# Fitting a nanobody to the loops of a Campylobacter BspA protein

How does a binder cover exposed aromatic and aliphatic side chains without stranding the charges and backbone polar groups between them? That was the problem posed by this site, formed mostly by loops, on a Campylobacter BspA family leucine-rich repeat surface protein. All structures and outcomes here were computed, so every effect on binding is a prediction rather than a measurement.

Target sequence, possibly a single domain of the protein: MKKYLANTKEELKALVKDQSIYLGDIDTSKITDMSYLFLYSKRKDFSGIETWDVSNVETMEAMFARCYSFNQDISGWDVRNIKNMNSLFSGCYAFNQDISGWNTSSVENMA

Starting nanobody: QVQLVESGGGLVQAGGSLRLSCAASGSIKNILFMGWYRQAPGKERELVAAIISSGIIEYADSVKGRFTISRDNAKNTVYLQMNSLKPEDTAVYYCNFLEPKTPSPFGRDYDYWGKGTPVTVSS

Here is the predicted structure of the unmutated complex.
């Protein structure tokens, strides 16, 4: 059972900004919008984020933008409902995970 | 070639105001971020303010309520109105535009930087 339930994007945003909170303790199952969530984040340790339920998320636009050290294995995320992934890893120069197994069939902005 | 040209920096007394502007020359189609960073001597470059394509505006906590970012999309220009300036605002201010190269999650972005405009706030 996760320690924190994020009911809104604003609650989730507040939880992830508190670097004393382990990301794996956050229940994200109600969240539909994760756009810009970690924009410019100085967080170095993203462990636990792989356990997030993202199955109801519809947008991750720029979610990790400017997270220069981000390299967490999120290949297991269920991204089937995501319509917008634009700039998701913009500036993630350290990112080197295999996400080729993601189901991106709902992504609308592929141009 | 795209070039960013900053203007409006200078020397000002504490409590004063400056308005920075940054204009892009050349063709930029899709801009994700338009914003300002600053770097004080001996410090890392830090975000001051940004306007994201969705209309979201982000400010550093240290400037909230004192600085206002705005844009003119027709001119590819971003502005920073800096009020109630403090000596700790002394830095070189850099304009930054981010143009997504592709719509994919792996898209490499074009990251444009100005040369910087110095701002000095005297006590």

Numbering runs sequentially along each chain, without an antibody numbering scheme. At the start, the binder's CDR1 and CDR2 lay against target Tyr36, Leu39 and Tyr40, while CDR3 reached target Arg66 and the stretch from Met85 onward. Each candidate was made from, and compared with, the best design up to that point, called the working design.

## A50P/S54K

This candidate ranked about level with the start and was not kept. In CDR2, Ala50 had rested against target Tyr40, a contact proline did not maintain. Ser54 had lain against target Tyr36, whereas lysine only grazed that ring and Glu61. Binder Ser53 gained a hydrogen bond to target Tyr36, perhaps offsetting the losses.

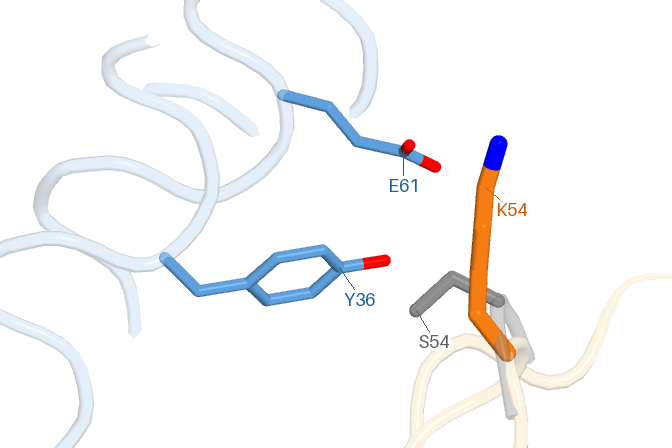
S54K near target Tyr36 and Glu61, with the old side chain gray, the new one orange and target residues blue. Here and below, any dashes link polar atoms that lie close in one sampled model; the text follows the consensus of the predictions, so the two can differ.

## P103L/D109Q

The pair ranked lower. In CDR3, Pro103 had sat against target Asn109, Met110 and Ala111, and the binder's Asp109 had hydrogen-bonded to target Ser90. The candidate could not be placed reliably on the target. Losing either proline's rigidity or aspartate's charge could have been responsible.

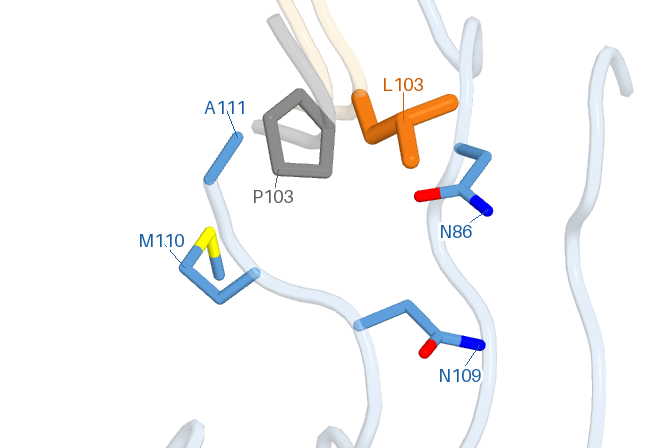
P103L beside target Asn86, Asn109, Met110 and Ala111.

## F33N/N96K

Predicted binding was weaker with these replacements. Phe33 in CDR1 had covered target Leu39, Tyr40 and Ala65, and Asn96 in CDR3 had hydrogen-bonded to target Arg66. No dependable pose emerged. Asparagine offers little nonpolar surface, and lysine would put a positive charge near the arginine, so both were plausible liabilities.

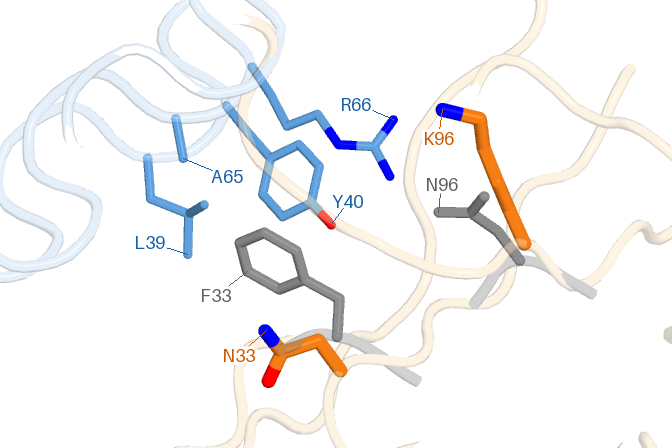
F33N/N96K laid onto the earlier design's pose, with target Leu39, Tyr40, Ala65 and Arg66.

## A50V

Valine left the ranking essentially unchanged, and alanine stayed. The CDR2 contact with target Tyr40 lapsed, while binder Leu32 picked up one with target Glu61. Both candidates altered at position 50 had lost that tyrosine contact without evident cost, suggesting it contributed little.

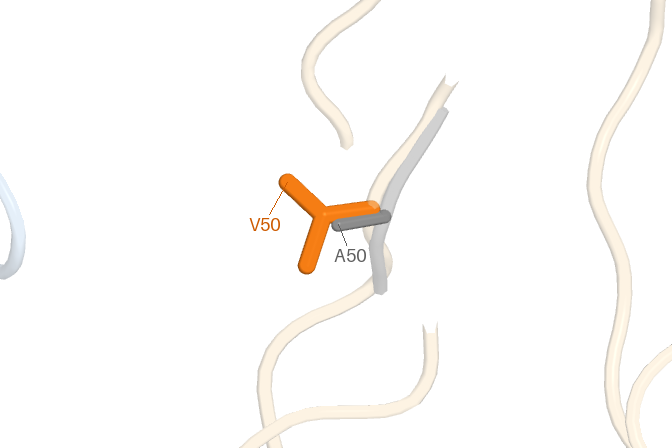
A50V, with the old binder laid onto the new pose and no target residue close enough to draw.

## P105K

This single replacement ranked lower. Pro105 in CDR3 had nestled among target Met85, Leu88 and Phe89, with a backbone hydrogen bond to Phe89. The lysine candidate had no trustworthy pose, probably because a flexible, charged side chain suited that greasy patch poorly.

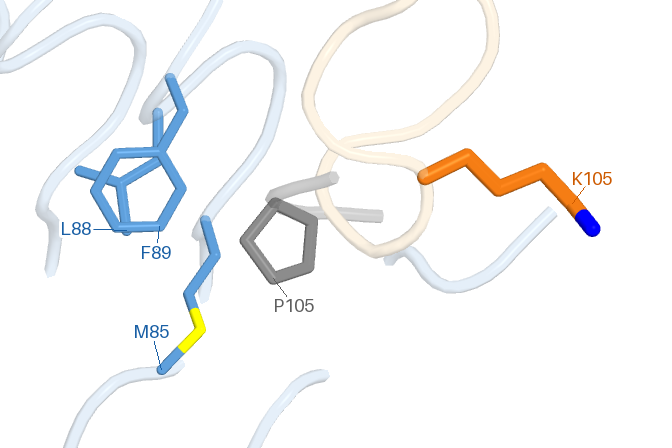
P105K laid onto the earlier design's pose, with target Met85, Leu88 and Phe89.

## I56S/S104G

The candidate ranked far higher and became the working design. Ile56 in CDR2 had leaned on target Tyr36, and serine made no lasting contact. In CDR3, Ser104 had only brushed target Met85 and Ser87, but Gly104 hydrogen-bonded through its backbone to Asn86 and to the backbone of Ser87. Glycine tolerates backbone angles that other residues resist, which may have let the loop settle closer.

The pose also shifted. Binder Leu32 gained a backbone hydrogen bond to target Tyr36 and lay against it and Glu61. Binder Leu47 left target Tyr40, Ile52 left Leu39, and Ser54 left Tyr36. Neither replacement was tested alone, so the credit belonged to the pair.

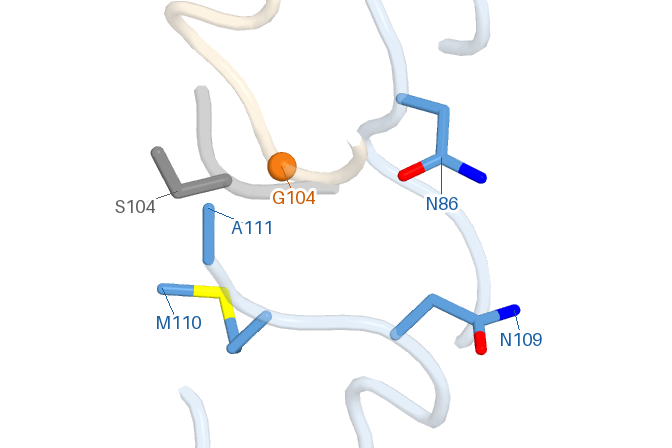
S104G beside target Asn86, Asn109, Met110 and Ala111.

## P103A/D109N

Much weaker binding was predicted for this pair. The binder's Asp109 had by now formed a salt bridge and a backbone hydrogen bond with target Arg66, plus a hydrogen bond to Ser90. Neutral asparagine exchanged these for a bond to Ser87. Alanine at 103 touched target Asn109 where proline had touched Ala111. The pose moved, and binder Leu32 and Phe33 lost interactions with target Tyr36. The missing charge was a likely contributor, though it was not isolated.

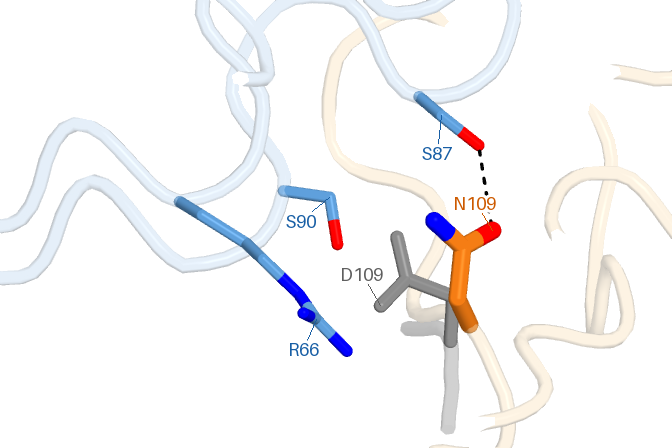
D109N with target Arg66, Ser87 and Ser90.

## I52P/G107R

These replacements ranked far lower. Ile52 in CDR2 had pressed against target Tyr36, and the backbone of Gly107 in CDR3 had hydrogen-bonded to target Ser90. The new pose was too uncertain to interpret. Proline might have distorted CDR2, or arginine might have crowded the CDR3 turn.

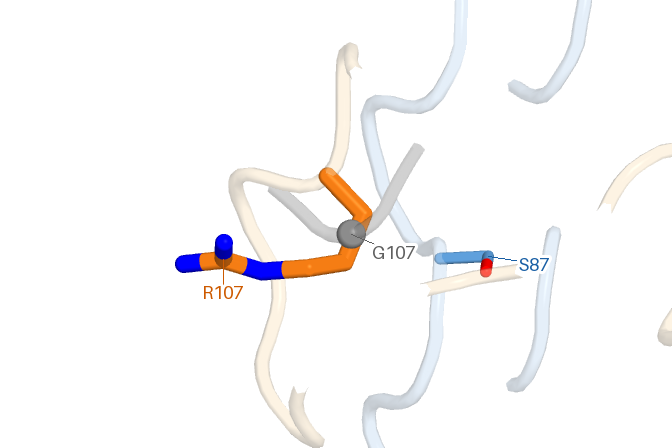
G107R near target Ser87.

## N96W

Tryptophan ranked lower than asparagine. In the working design, Asn96 both touched and hydrogen-bonded to target Tyr40, and the larger ring kept only the touch. Backbone hydrogen bonds from binder Leu32 to target Tyr36 and from binder Asp109 to target Arg66 also disappeared. Added bulk apparently could not substitute for a well-placed amide.

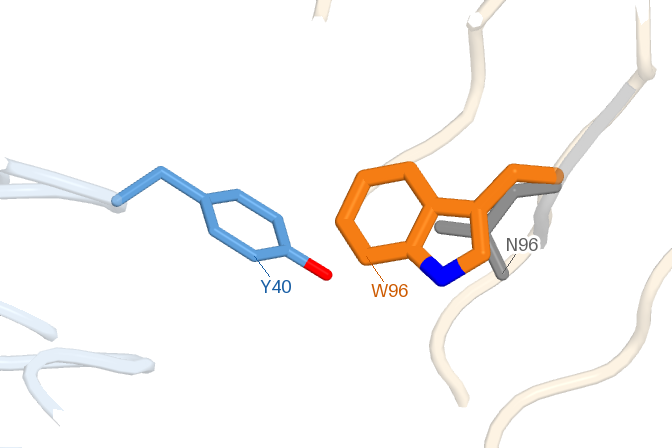
N96W beside target Tyr40, with the old binder laid onto the new pose.

## D111E

This candidate was predicted to bind more tightly and was carried forward. Like the aspartate, glutamate at this CDR3 position lay against target Tyr40 and Arg66, hydrogen-bonding to the first and forming a salt bridge with the second. The visible gain was nearby, where binder Leu98 came against Tyr40. The extra methylene may have allowed the same interactions with a more comfortable loop geometry.

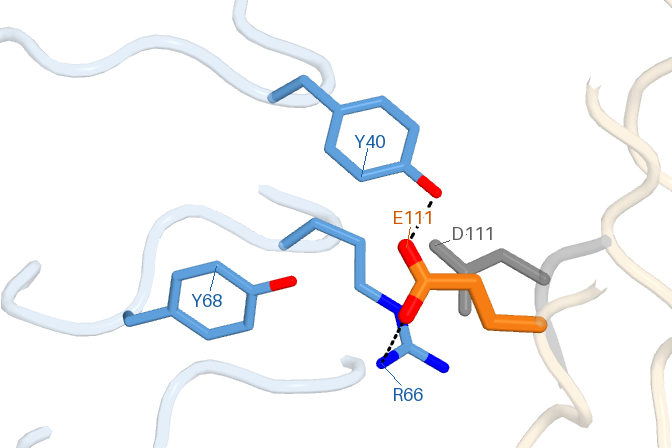
D111E with target Tyr40, Arg66 and Tyr68.

## F33Y

Adding a hydroxyl to this CDR1 ring lowered the ranking. Phe33 had spanned target Tyr36 and Leu39, while tyrosine held only Leu39. Binder Leu32 lost target Ala62, and Leu98 lost Tyr40. Binder Glu58 switched a salt bridge from target Lys9 to Lys17, and Glu44 gained one with target Lys42, but these apparently did not repay the lost packing.

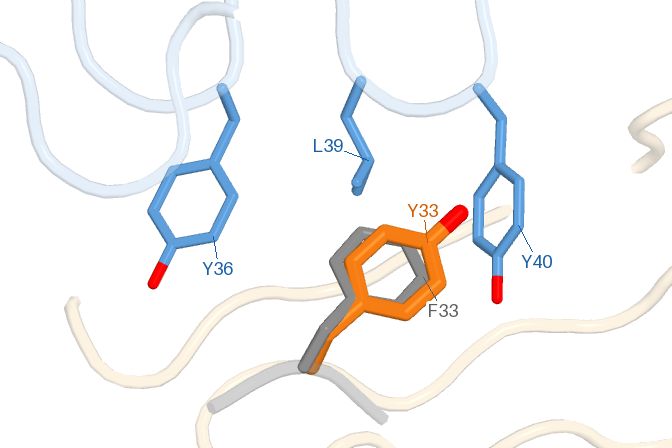
F33Y with target Tyr36, Leu39 and Tyr40.

## L32F/E58G

The ranking dropped sharply. Leu32 in CDR1 had contacted target Tyr36, Glu61, Ala62 and Ser87. Phenylalanine kept only Glu61 and Ala62, and the backbone bond to Tyr36 was gone. In CDR2, glycine removed Glu58's salt bridges to target Lys9 and Lys13. Binder Ser53 also lost its hydrogen bonds to target Tyr36 and Glu61, and binder Tyr37 left target Tyr40. Crowding and lost charge pairing could each have contributed.

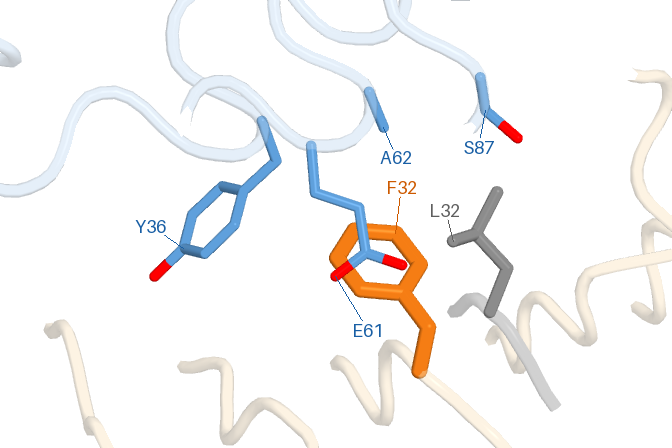
L32F among target Tyr36, Glu61, Ala62 and Ser87.

## F106L/G107K

This CDR3 pair was predicted to bind much more weakly. Phe106 had lain against target Phe89, Phe95 and Ile99, with Gly107 just skimming Ser87 and Ser90. No convincing pose was found. Leucine may have underfilled the aromatic patch, although this was also another poor showing for a candidate with a long, positive side chain at 107.

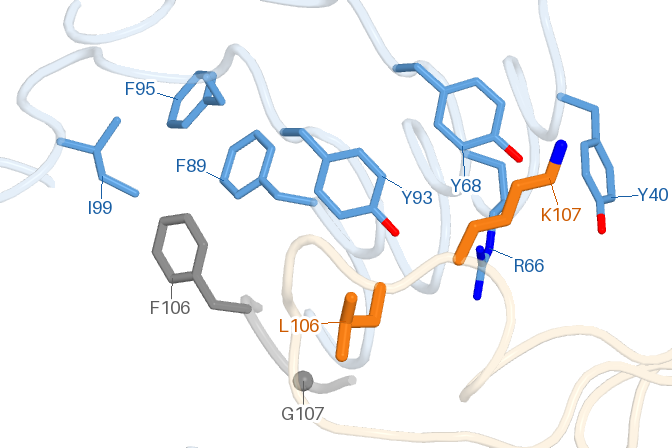
F106L/G107K laid onto the earlier design's pose, with target Tyr40, Arg66, Tyr68, Phe89, Tyr93, Phe95 and Ile99.

## N96S

Serine ranked lower here. It scarcely reached target Tyr40, and asparagine's hydrogen bond was lost. Binder Phe33 moved from target Tyr36 toward Tyr40, Leu32 lost its backbone bond to Tyr36, and Glu58 lost target Lys9. Since both a larger and a smaller residue had fared worse, asparagine's particular reach and hydrogen bonding seemed to matter.

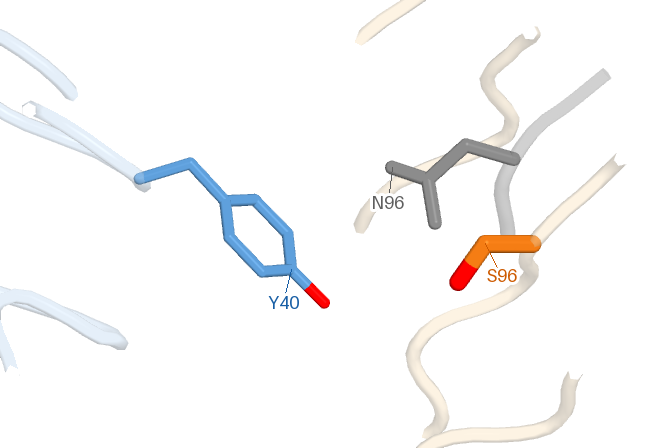
N96S beside target Tyr40.

## P105L/D109L

Weaker binding was predicted for the double leucine. At 105, leucine preserved proline's contacts with target Met85, Leu88, Phe89 and Met110, including the backbone hydrogen bonds. At binder position 109, it touched target Ser87 and Ser90 but lost the polar links to Arg66 and Ser90. Binder Asn96 picked up Arg66, while CDR1 loosened from target Tyr36. The contacts pointed more toward the missing aspartate, without proving it.

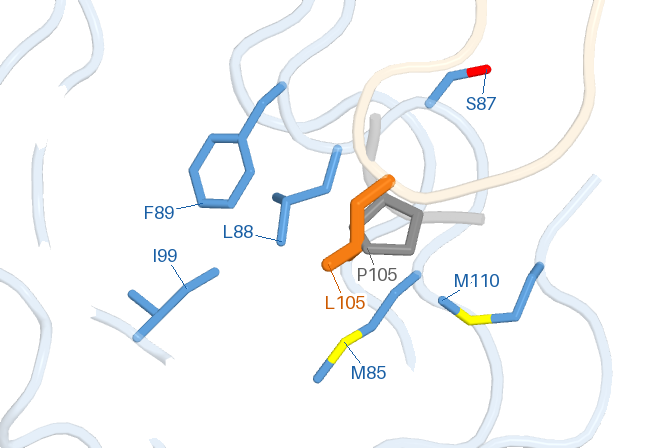
P105L among target Met85, Ser87, Leu88, Phe89, Ile99 and Met110.

## L98M/R108S

This CDR3 candidate ranked far lower. Leu98 had rested on target Tyr40, whereas methionine made only glancing contact with Leu39, Tyr40, Ala65 and Arg66. Binder Asn96 also lost its packing against Tyr40, and Leu32 lost target Ala62. Neither arginine nor serine at 108 engaged the target consistently. Looser packing may have mattered, but the contacts did not fully explain so large a fall.

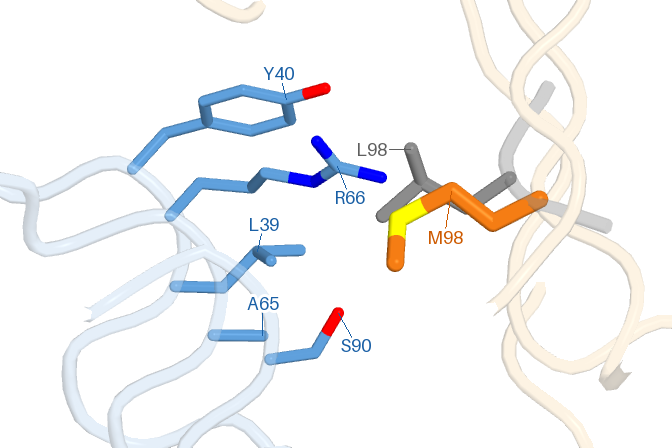
L98M with target Leu39, Tyr40, Ala65, Arg66 and Ser90.

## L32I/G104D

Predicted binding weakened greatly. Isoleucine kept the CDR1 backbone bond to target Tyr36 but none of leucine's packing. Aspartate at 104 lost glycine's backbone bonds to target Asn86, Ser87 and Asn109, and binder Asn96 came away from target Tyr40. The result was consistent with a CDR3 turn that had little room for a side chain at 104, though isoleucine may have shared the blame.

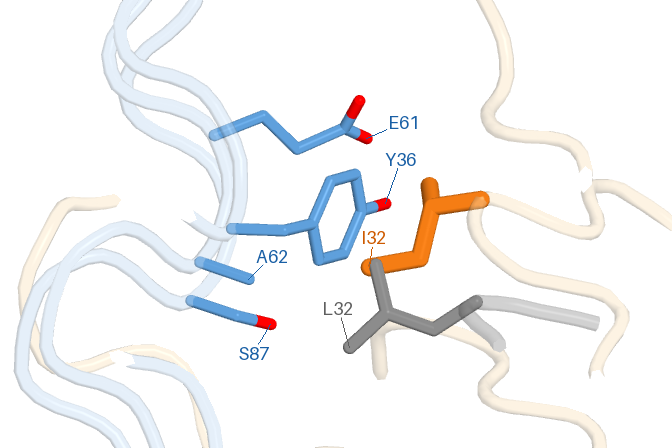
L32I with target Tyr36, Glu61, Ala62 and Ser87.

## L32S/F33Y

Together these CDR1 replacements ranked higher, giving a new working design. Ser32 gave up leucine's packing but kept the backbone bond to target Tyr36 and added a further hydrogen bond to it. Tyr33 touched both target Tyr36 and Leu39, as phenylalanine had. Binder Leu98 gained target Leu39 and Glu58 settled against target Lys13, although Glu58 lost Lys9 and binder Ser53 lost its bonds to target Tyr36 and Glu61.

F33Y alone had ranked lower on the same background, so serine turned that result around, perhaps by making room for the ring. Whether L32S would have helped without tyrosine was not tested.

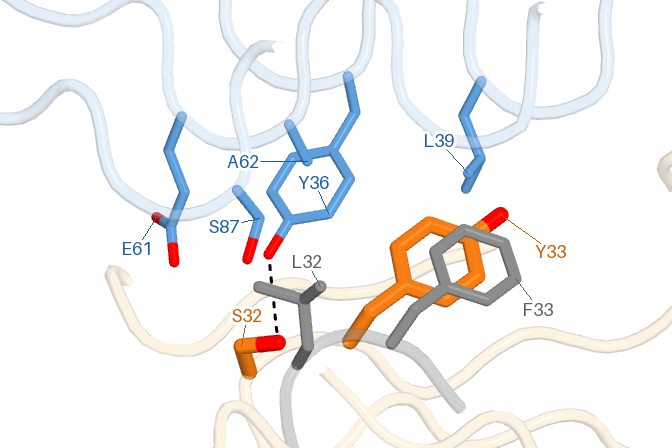
L32S/F33Y with target Tyr36, Leu39, Glu61, Ala62 and Ser87.

## S53G/S54D

The candidate ranked far lower. In CDR2, Ser53 had only grazed target Glu61, and Ser54 had made no persistent contact. Neither replacement made one either, so direct contacts did not explain the drop. Repulsion between the new aspartate and target Asp33 or Glu61 was one possibility, and a floppier loop another.

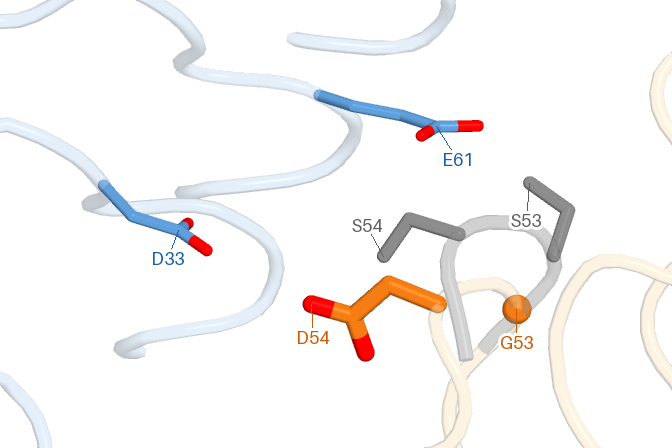
S53G/S54D near target Asp33 and Glu61.

## The resulting design

The best design overall carried L32S/F33Y/I56S/S104G/D111E. It ranked far higher than the start, and its interface was predicted with confidence.

Final sequence: QVQLVESGGGLVQAGGSLRLSCAASGSIKNISYMGWYRQAPGKERELVAAIISSGSIEYADSVKGRFTISRDNAKNTVYLQMNSLKPEDTAVYYCNFLEPKTPGPFGRDYEYWGKGTPVTVSS

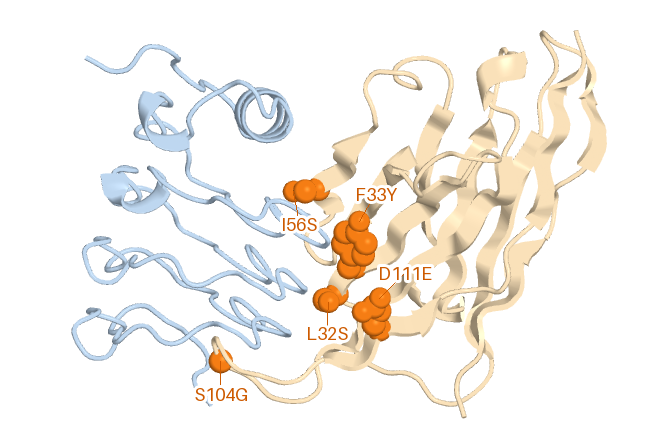
The final complex, with the target pale blue, the binder pale orange and side chains that differ from the start as orange spheres.

## What the predictions favored at this site

The predictions favored a CDR3 that ran backbone to backbone along target Ser87 to Phe89. That meant glycine at binder position 104, followed by nonpolar Pro105 and aromatic Phe106 over the patch formed by target Met85, Leu88, Phe89, Phe95 and Ile99. Target Arg66 was best met by acids at binder positions 109 and 111, with glutamate preferred at 111.

Around target Leu39 and Tyr40, the favored binder residues were Asn96 for a hydrogen bond and Leu98 for packing. Target Tyr36 suited small, polar Ser32 combined with aromatic Tyr33, alongside Ile52. At the edge, binder Glu58 paired with target Lys13 and binder Lys64 with target Glu10, although the binder's Asp61 remained close to the like charge of Glu10.

Choices to avoid were lysine at binder position 105 and resizing Asn96. On the less certain evidence of paired replacements, the predictions also disfavored neutralizing Asp109, putting long positive side chains at 107, and adding acids at 54 or 104. Neighboring positions were best judged together, since the same tyrosine at 33 ranked lower beside leucine and higher beside serine.